# Interface mutations in a minibinder against an alphaproteobacterial lipoprotein

The target was a lipoprotein from Alphaproteobacteria, or possibly one domain of it. Its site consisted mostly of β-strands, which presented methionines and other nonpolar residues among polar and charged ones. All structures and binding outcomes described here were computed, and none was measured in an assay.

Target sequence: MRIIASATGLGAALFLASCGGQEENGEFTTEDGAQGEYTIDRETGETRMSLETEEGTATLRSGKDVPIDLPGGFSLYPGSRVTSNSVIEQGERTGSMILFEADATPEDIIAHYRKQAEAAGIELQMDAKMGESVMVAGENEADAIAFQVSATGADGTTTGQLFIGRMPE

Starting binder sequence: MDEIEKLRKLFRSIYKSFLKTLKFYEKAKKDGDSDKGPLKGTFEFLKLFMKFFSAVLKKLEKEEEKEDEEQ

Predicted structure:
Amino acid sequence: MRIIASATGLGAALFLASCGGQEENGEFTTEDGAQGEYTIDRETGETRMSLETEEGTATLRSGKDVPIDLPGGFSLYPGSRVTSNSVIEQGERTGSMILFEADATPEDIIAHYRKQAEAAGIELQMDAKMGESVMVAGENEADAIAFQVSATGADGTTTGQLFIGRMPE
Amino acid sequence: MDEIEKLRKLFRSIYKSFLKTLKFYEKAKKDGDSDKGPLKGTFEFLKLFMKFFSAVLKKLEKEEEKEDEEQ
């Protein structure tokens, strides 16, 4: 119920406990010692995070309703149900990791994204299968686009992960 | 409520997805399939995602343990 709020500070903890706030805040440290913080929207589960790295502050926004903005002409496989979209930004680089489900085979889903990657000028540099999972990945250095998709089938439903990032330089 | 539990499940799922991706990179490295070009940019993003989610997931799981002990 309370997290160590007795008599420390000017009663700010009392306001947090009694206001019925819609956010939860915290701090964390990564395994390599980088300092970070997070904020969780209790109503939606949307989470915002920041991390201090040697390359500057990185931010991440994650949630089911985080807007999807796919560069390079990519679009989701029709009928996909997005379970989360996680967007990282750091300086000029940005990347989106989308988890989804679809009532299609892994092969059909991978074919959809392979076609889009080729149309975007991405040479596929990985095309691998591991058990029930298939992964395709590649980069286009001229357009600074990175692409990766994986799909795992079970019981007529495929669970997938799509990553598209932009890396100017 | 159970909104925090739903979030922990989602973050666990995201983290498992990243671990699966790492396995693909390890397999491709051993099989030489990734030698056609660098996937350094993709891999660096993956590592950054992993840093975020592993740290926050660990924090959320510690909060769950404290609640269970108090009840």
């Amino acid at each position: 119920m309370r997290i160590i709020a007795s008599a420390t500070g000017l009663g700010a903890a009392l306001f947090l406990a009694s206001c019925g706030g819609q956010e939860e805040n915290g701090e964390f440290t990564t395994e390599d010692g980088a300092q970070g913080e997070y904020t969780i929207d209790r109503e939606t589960g949307e989470t915002r995070m920041s991390l201090e790295t040697e390359e500057g502050t990185a931010t991440l926004r994650s949630g089911k309703d985080v807007p999807i903005d796919l560069p390079g002409g990519f679009s989701l496989y029709p009928g996909s149900r997005v379970t989360s979209n996680s967007v990282i930004e750091q300086g000029e680089r940005t990347g989106s990791m989308i988890l989804f489900e679809a009532d299609a085979t892994p092969e059909d889903i991978i074919a959809h994204y392979r076609k889009q990657a080729e149309a975007a000028g991405i040479e596929l540099q990985m095309d691998a299968k591991m058990g029930e999972s298939v992964m395709v990945a590649g980069e286009n250095e001229a357009d600074a686009i990175a692409f990766q998709v994986s799909a795992t089938g079970a019981d007529g439903t495929t669970t997938g992960q799509l990553f598209i990032g932009r890396m100017p330089e | 409520m159970d909104e925090i539990e739903k979030l922990r499940k989602l973050f666990r799922s995201i983290y498992k997805s990243f671990l699966k991706t790492l396995k693909f990179y390890e397999k491709a490295k051993k099989d030489g399939d990734s030698d056609k070009g660098p996937l350094k940019g993709t891999f660096e993003f993956l590592k950054l995602f992993m840093k975020f989610f592993s740290a926050v997931l660990k924090k959320l799981e510690k909060e769950e343990e404290k609640e269970d002990e108090e009840q």

The 71-residue binder laid two helices, joined by a loop, against these strands. It served as the first working design, meaning the best design so far, from which each candidate was made and against which it was judged.

## 1. Candidate I4Y

The mutation I4Y, early in helix 1, was predicted to impair binding. Binder Ile4 had only grazed target Glu24 and Arg42, whereas tyrosine hydrogen-bonded to the first and packed against the second. Contacts disappeared elsewhere, however, including the backbone hydrogen bond from binder Gly41 to target Glu139. Accommodating the ring may have shifted the binder, and the mutation was discarded.

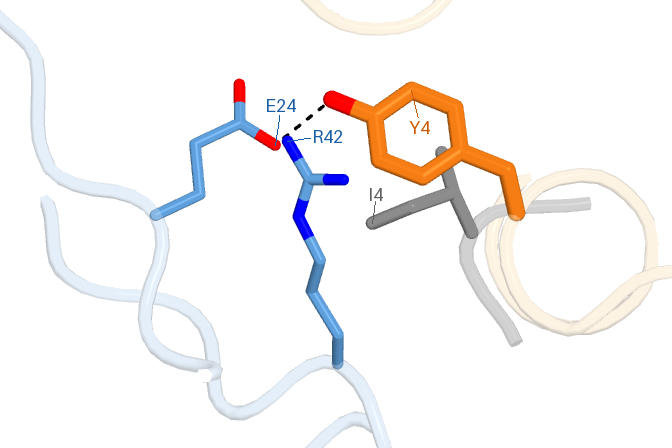
I4Y beside target Glu24 and Arg42, with the old side chain in gray, the new one in orange and target residues in blue. Dashes in these pictures mark polar contacts in a single prediction; the text counts only contacts that most of the models share.

## 2. Candidate D33T

Predicted affinity was essentially unchanged by D33T in the connecting loop. Binder Asp33 had marginal contact with target Gln125, and threonine found no stable partner. Polar contacts gained elsewhere may have offset packing lost by binder Phe11 and Phe18. The working design kept its aspartate.

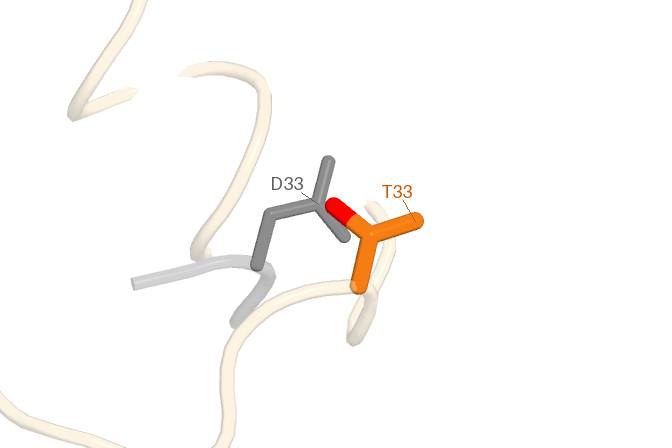
D33T, with no target residue near enough to be drawn.

## 3. Candidate P38K

The loop mutation P38K left predicted binding about the same. Binder Pro38 had brushed target Gln125 and Glu139, and the longer lysine rested against Gln125. Meanwhile, binder Thr21 lost its packing with target Met135, and binder Tyr25 its hydrogen bond to target Gln148. The mutation was not adopted.

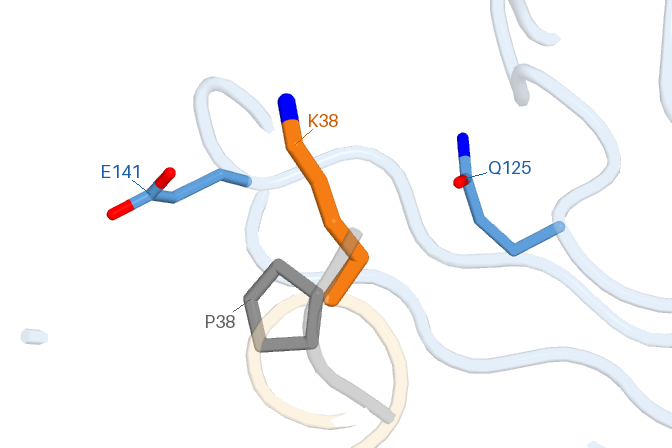
P38K with target Gln125 and Glu141.

## 4. Candidate I14S, P38N

Predicted affinity decreased when I14S in helix 1 was combined with P38N in the loop. Binder Ile14 had packed against target Leu99, which the small, polar serine scarcely reached. Asparagine remained as peripheral as the proline it replaced. Lost hydrophobic packing was a plausible cause, although the mutations were not tested separately. Neither was kept.

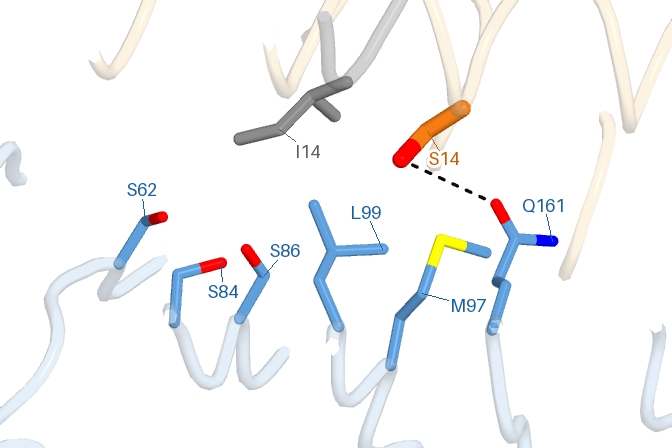
I14S among target residues including Met97, Leu99 and Gln161.

## 5. Candidate F24T, G41A

Together, F24T in helix 1 and G41A in helix 2 were predicted to impair binding. Binder Phe24 had covered target Ala128 to Met130 and Ser133 to Met135, but threonine reached only the two methionines. Alanine touched target Met167 while losing the glycine's backbone hydrogen bond to target Glu139. Either loss could have contributed, and the pair was set aside.

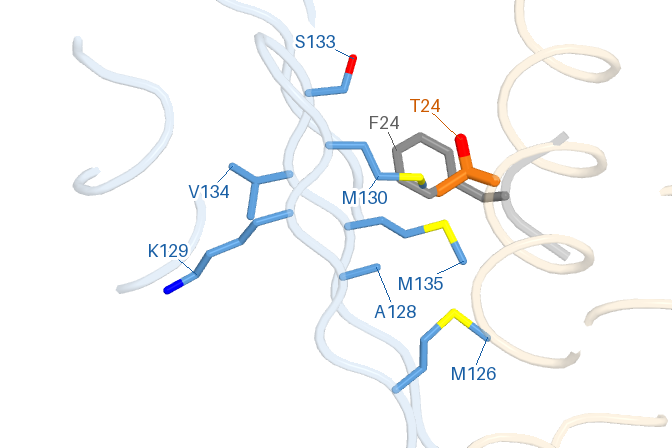
F24T with target Met126, Ala128 to Met130 and Ser133 to Met135.

## 6. Candidate K40F

With K40F, at the start of helix 2, predicted affinity decreased. Binder Lys40 had lightly touched target Glu139, whereas phenylalanine made no lasting contact, and binder Gly41 lost its backbone hydrogen bond to that glutamate. A positive charge probably suited this acidic neighbor better than an unpartnered ring. Lysine was retained.

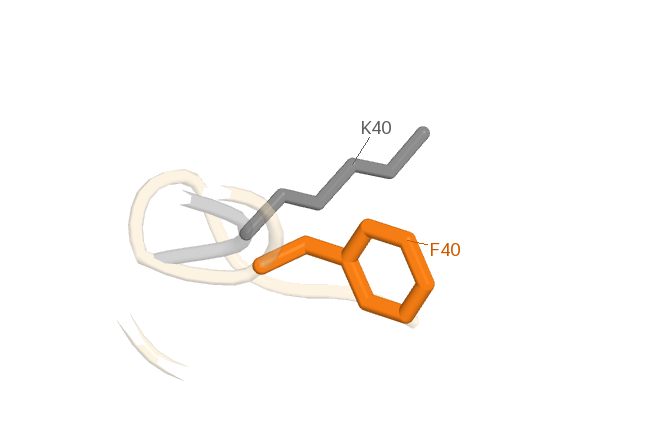
K40F, with no target residue close enough to appear.

## 7. Candidate L39F, F52Y

Pairing L39F in the loop with F52Y in helix 2 was predicted to impair binding. Binder Leu39 had nestled against target Gln125, Met126 and Ala137 to Glu139, but phenylalanine only skimmed Gln125. Binder Gly41 and Thr42 also lost their hydrogen bonds to target Glu139.

Binder Tyr52 gained a hydrogen bond to the backbone of target Ala58 but gave up the original ring's packing with target Ser50, Thr59 and Leu60. Its hydroxyl may have fitted this largely nonpolar patch poorly, though that could not be separated from the disturbance near the loop. The working design stayed as it was.

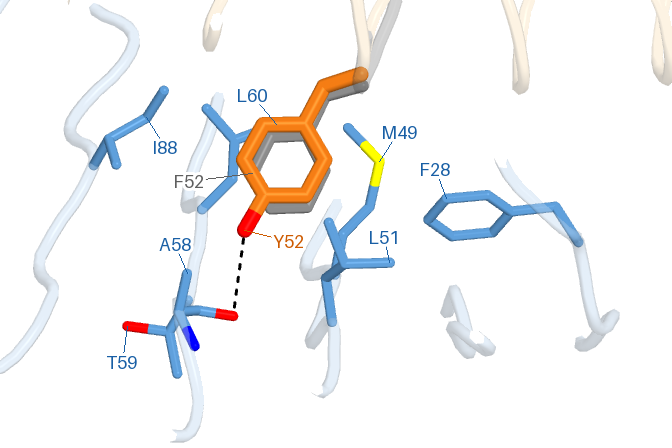
F52Y among target residues including Phe28, Met49, Ala58 and Leu60.

## 8. Candidate E3V

E3V, near the start of helix 1, was predicted to improve binding. Binder Glu3 had made glancing contact with target Arg42 and Glu43, while valine packed against Arg42. A compact nonpolar group may have suited the arginine's aliphatic stem, and removing a negative charge may have eased repulsion from target Glu43. This candidate became the working design.

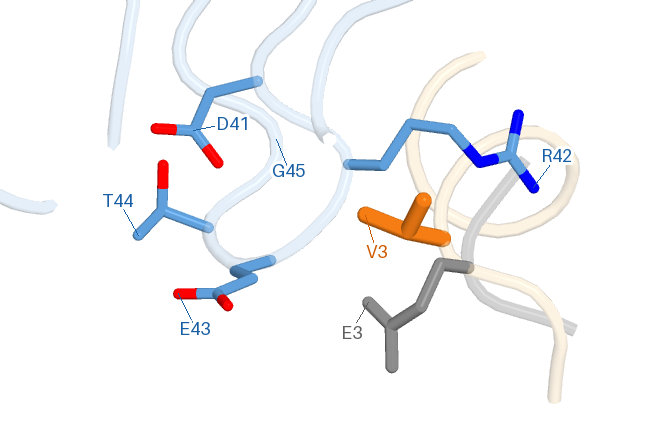
E3V beside target Asp41 to Gly45, including Arg42 and Glu43.

## 9. Candidate K27R, L48F

The combination of K27R in helix 1 and L48F in helix 2 decreased predicted affinity. Binder Lys27 had hydrogen-bonded to the backbone of target Lys129, whereas arginine lay against target Met130. Binder Phe48 kept the leucine's contacts with target Ala58 and Ile88 and added Thr53 and Gln90. Losses elsewhere, including the hydrogen bond from binder Tyr25 to target Gln148, may have outweighed the extra packing. Both mutations were dropped.

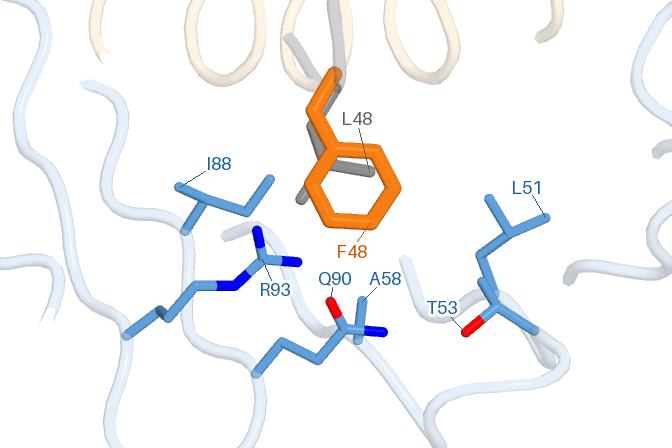
L48F with target residues including Thr53, Ala58, Ile88 and Gln90.

## 10. Candidate L39F, G41M

Predicted affinity increased with L39F in the loop and G41M in helix 2. Binder Phe39 preserved the leucine's packing with target Gln125, Met126 and Ala137, though not Gly138. Binder Met41 kept the backbone hydrogen bond to target Glu139 and extended a side chain over target Glu139, Ala144 and Met167. Nearby, binder Glu44 gained a salt bridge to target Arg93.

The flexible methionine plausibly covered surface that glycine had left bare, but neither mutation was tested alone. Phenylalanine also sat differently than in candidate 7, suggesting that its fit depended on the surrounding sequence. Both mutations joined E3V in the working design.

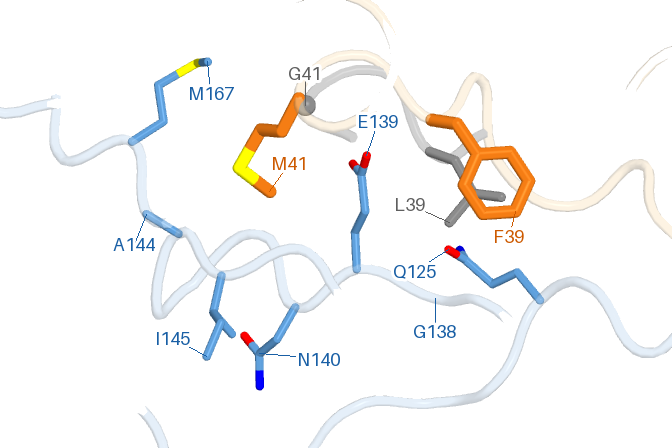
L39F and G41M with target residues including Gln125, Glu139, Ala144 and Met167.

## 11. Candidate F24N

In helix 1, F24N was predicted to impair binding. Like threonine in candidate 5, asparagine reached target Met130 and Met135 but not the rest of the patch beneath the ring. This single mutation strengthened the inference that a broad nonpolar face suited the position better than a small polar group. Phenylalanine was retained.

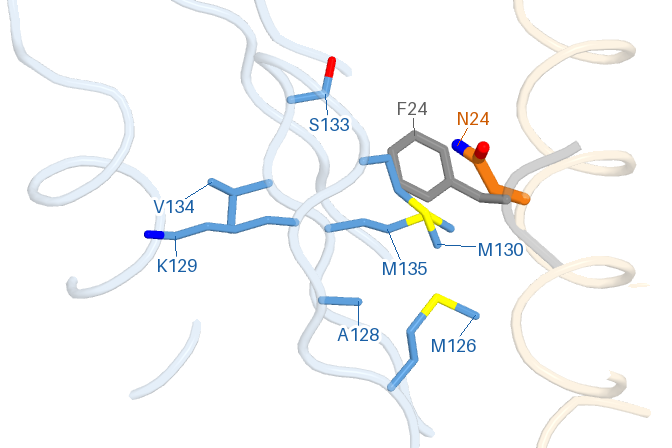
F24N over target residues including Ala128, Met130, Val134 and Met135.

## 12. Candidate M1D, S34F

M1D at the N-terminus and S34F in the connecting loop together had no appreciable effect on predicted binding. Neither original residue had a stable target contact. Binder Asp1 just reached target Arg42 and binder Phe34 settled against target Met126, while binder Ile4 lost its packing with target Arg42. These peripheral exchanges apparently brought no net benefit, and the pair was not carried forward.

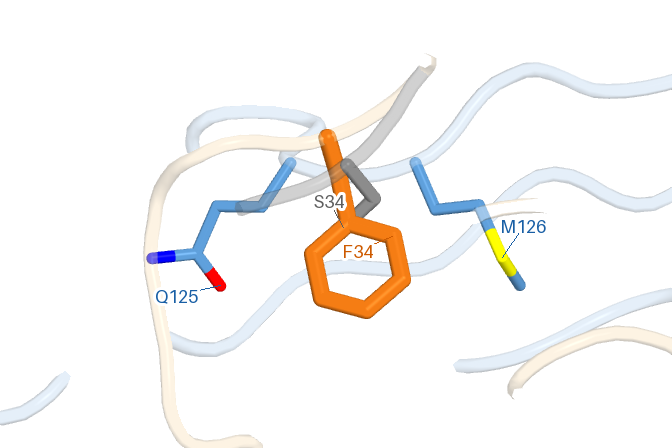
S34F beside target Gln125 and Met126.

## 13. Candidate K51Y, V56Y

Predicted affinity decreased sharply with K51Y and V56Y, both in helix 2. Binder Lys51 had formed a salt bridge with target Asp32, which tyrosine replaced with a hydrogen bond while adding contact with target Thr30. Binder Val56 had fitted against target Phe28, Tyr38 and Met49; its replacement left the two aromatics and lay against target Ile40 and Met49. Binder Ile4 and Phe11 lost packing as well. Lost charge pairing and crowding could both have contributed, and the pair was discarded.

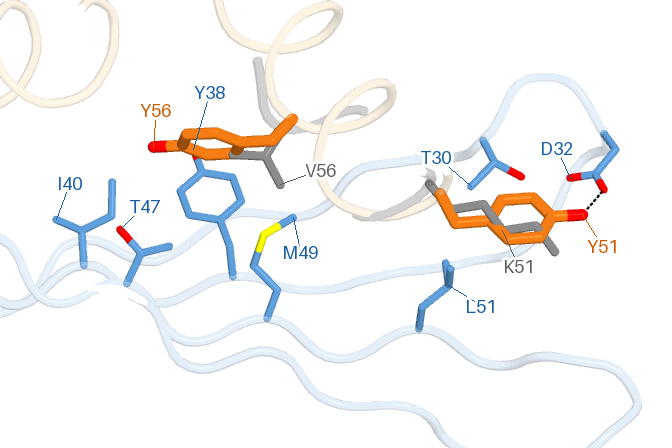
K51Y and V56Y with target residues including Asp32, Tyr38, Ile40 and Met49.

## 14. Candidate F53E

The helix 2 mutation F53E was predicted to impair binding. Binder Phe53 had rested on target Met49, Leu60 and Ser86, whereas glutamate held no steady contact, and several helix 1 contacts rearranged. A carboxylate is costly to remove from water and was probably ill suited to this mostly hydrophobic surface. The working design kept phenylalanine.

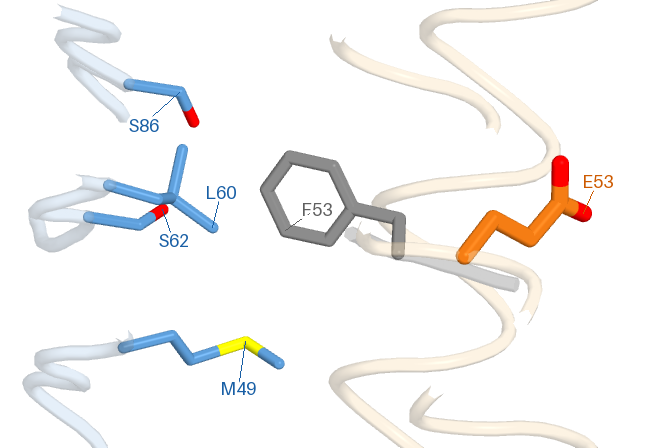
F53E with target Met49, Leu60, Ser62 and Ser86.

## 15. Candidate P38I

Predicted affinity stayed level with P38I in the loop. Binder Pro38 had no persistent target contact in the working design, and isoleucine packed against target Gln125. As with lysine in candidate 3, reaching this glutamine seemed to offer little, and proline remained.

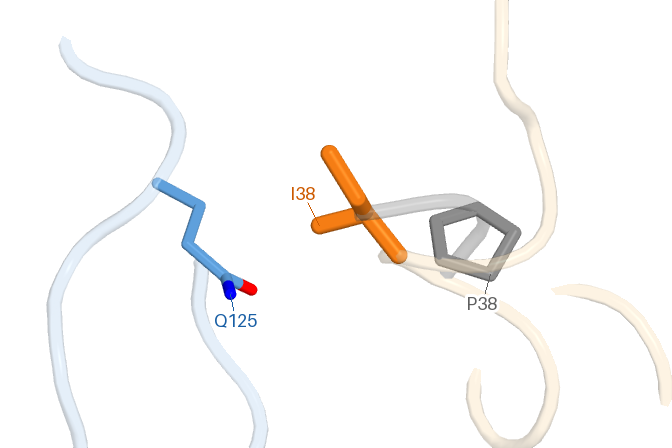
P38I beside target Gln125.

## 16. Candidate D33G

The loop mutation D33G was predicted to be neutral for binding. Neither aspartate nor glycine engaged the target steadily, although binder Ile14 gained contact with target Met97. Together with candidate 2, this suggested that the side chain here mattered little to the interface. The mutation was not kept.

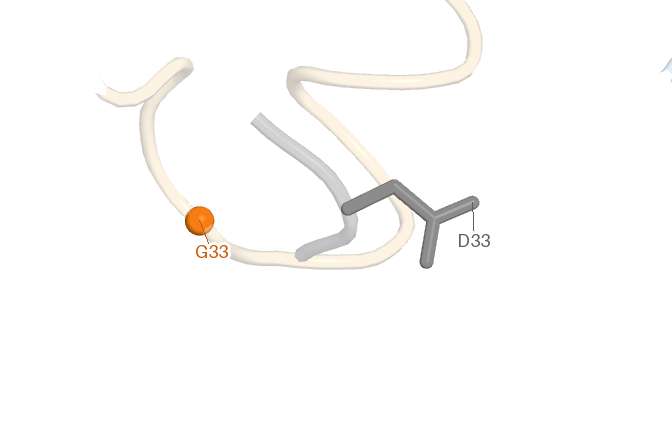
D33G, with the old binder overlaid on the new pose and no target residue near enough to be drawn.

## The final design and what the target favored

The best design was candidate 10, carrying E3V, L39F and G41M. Its predicted binding was far better than that of the starting design, and its interface was modelled with confidence.

Final binder sequence: MDVIEKLRKLFRSIYKSFLKTLKFYEKAKKDGDSDKGPFKMTFEFLKLFMKFFSAVLKKLEKEEEKEDEEQ

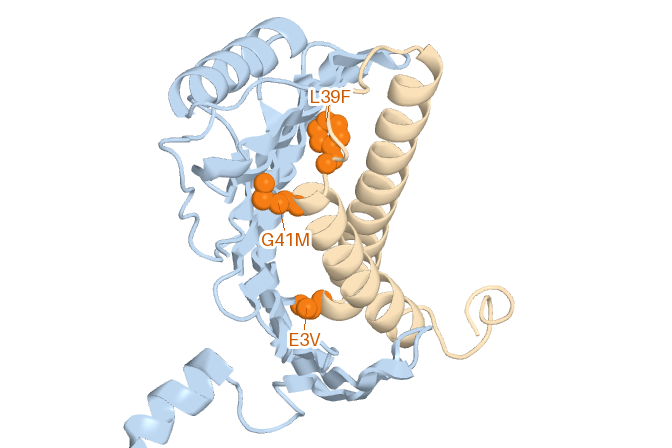
The whole final complex, with the target in pale blue, the binder in pale orange and side chains differing from the start as orange spheres.

The predictions favored a broad hydrophobic face across the target's strands. On helix 1, binder Ile14 met target Leu99, and binder Phe24 covered the patch around target Met130 and Met135. On helix 2, binder Phe45, Phe49, Phe52 and Phe53 spanned target Phe163, Ile88, Leu60 and Met49. Single mutations supported large nonpolar side chains at binder positions 24 and 53, while the case for the others rested on contacts or paired mutations.

At the edges, the favored design placed a compact nonpolar residue at binder position 3 against target Arg42, and paired Phe39 with Met41 where the binder's loop met helix 2. It preserved hydrogen bonds from binder positions 41 and 42 to target Glu139, with binder Lys40 nearby. Salt bridges joined binder Glu44 to target Arg93 and binder Lys51 to target Asp32.

The predictions disfavored small polar residues at binder position 24, glutamate at 53, tyrosine at 4, phenylalanine at 40 and, most strongly, tyrosines at 51 and 56 together. The mutations tried at loop positions 33, 34 and 38 offered no gain. Added bulk was favored only where the existing hydrophobic packing and polar anchors largely survived.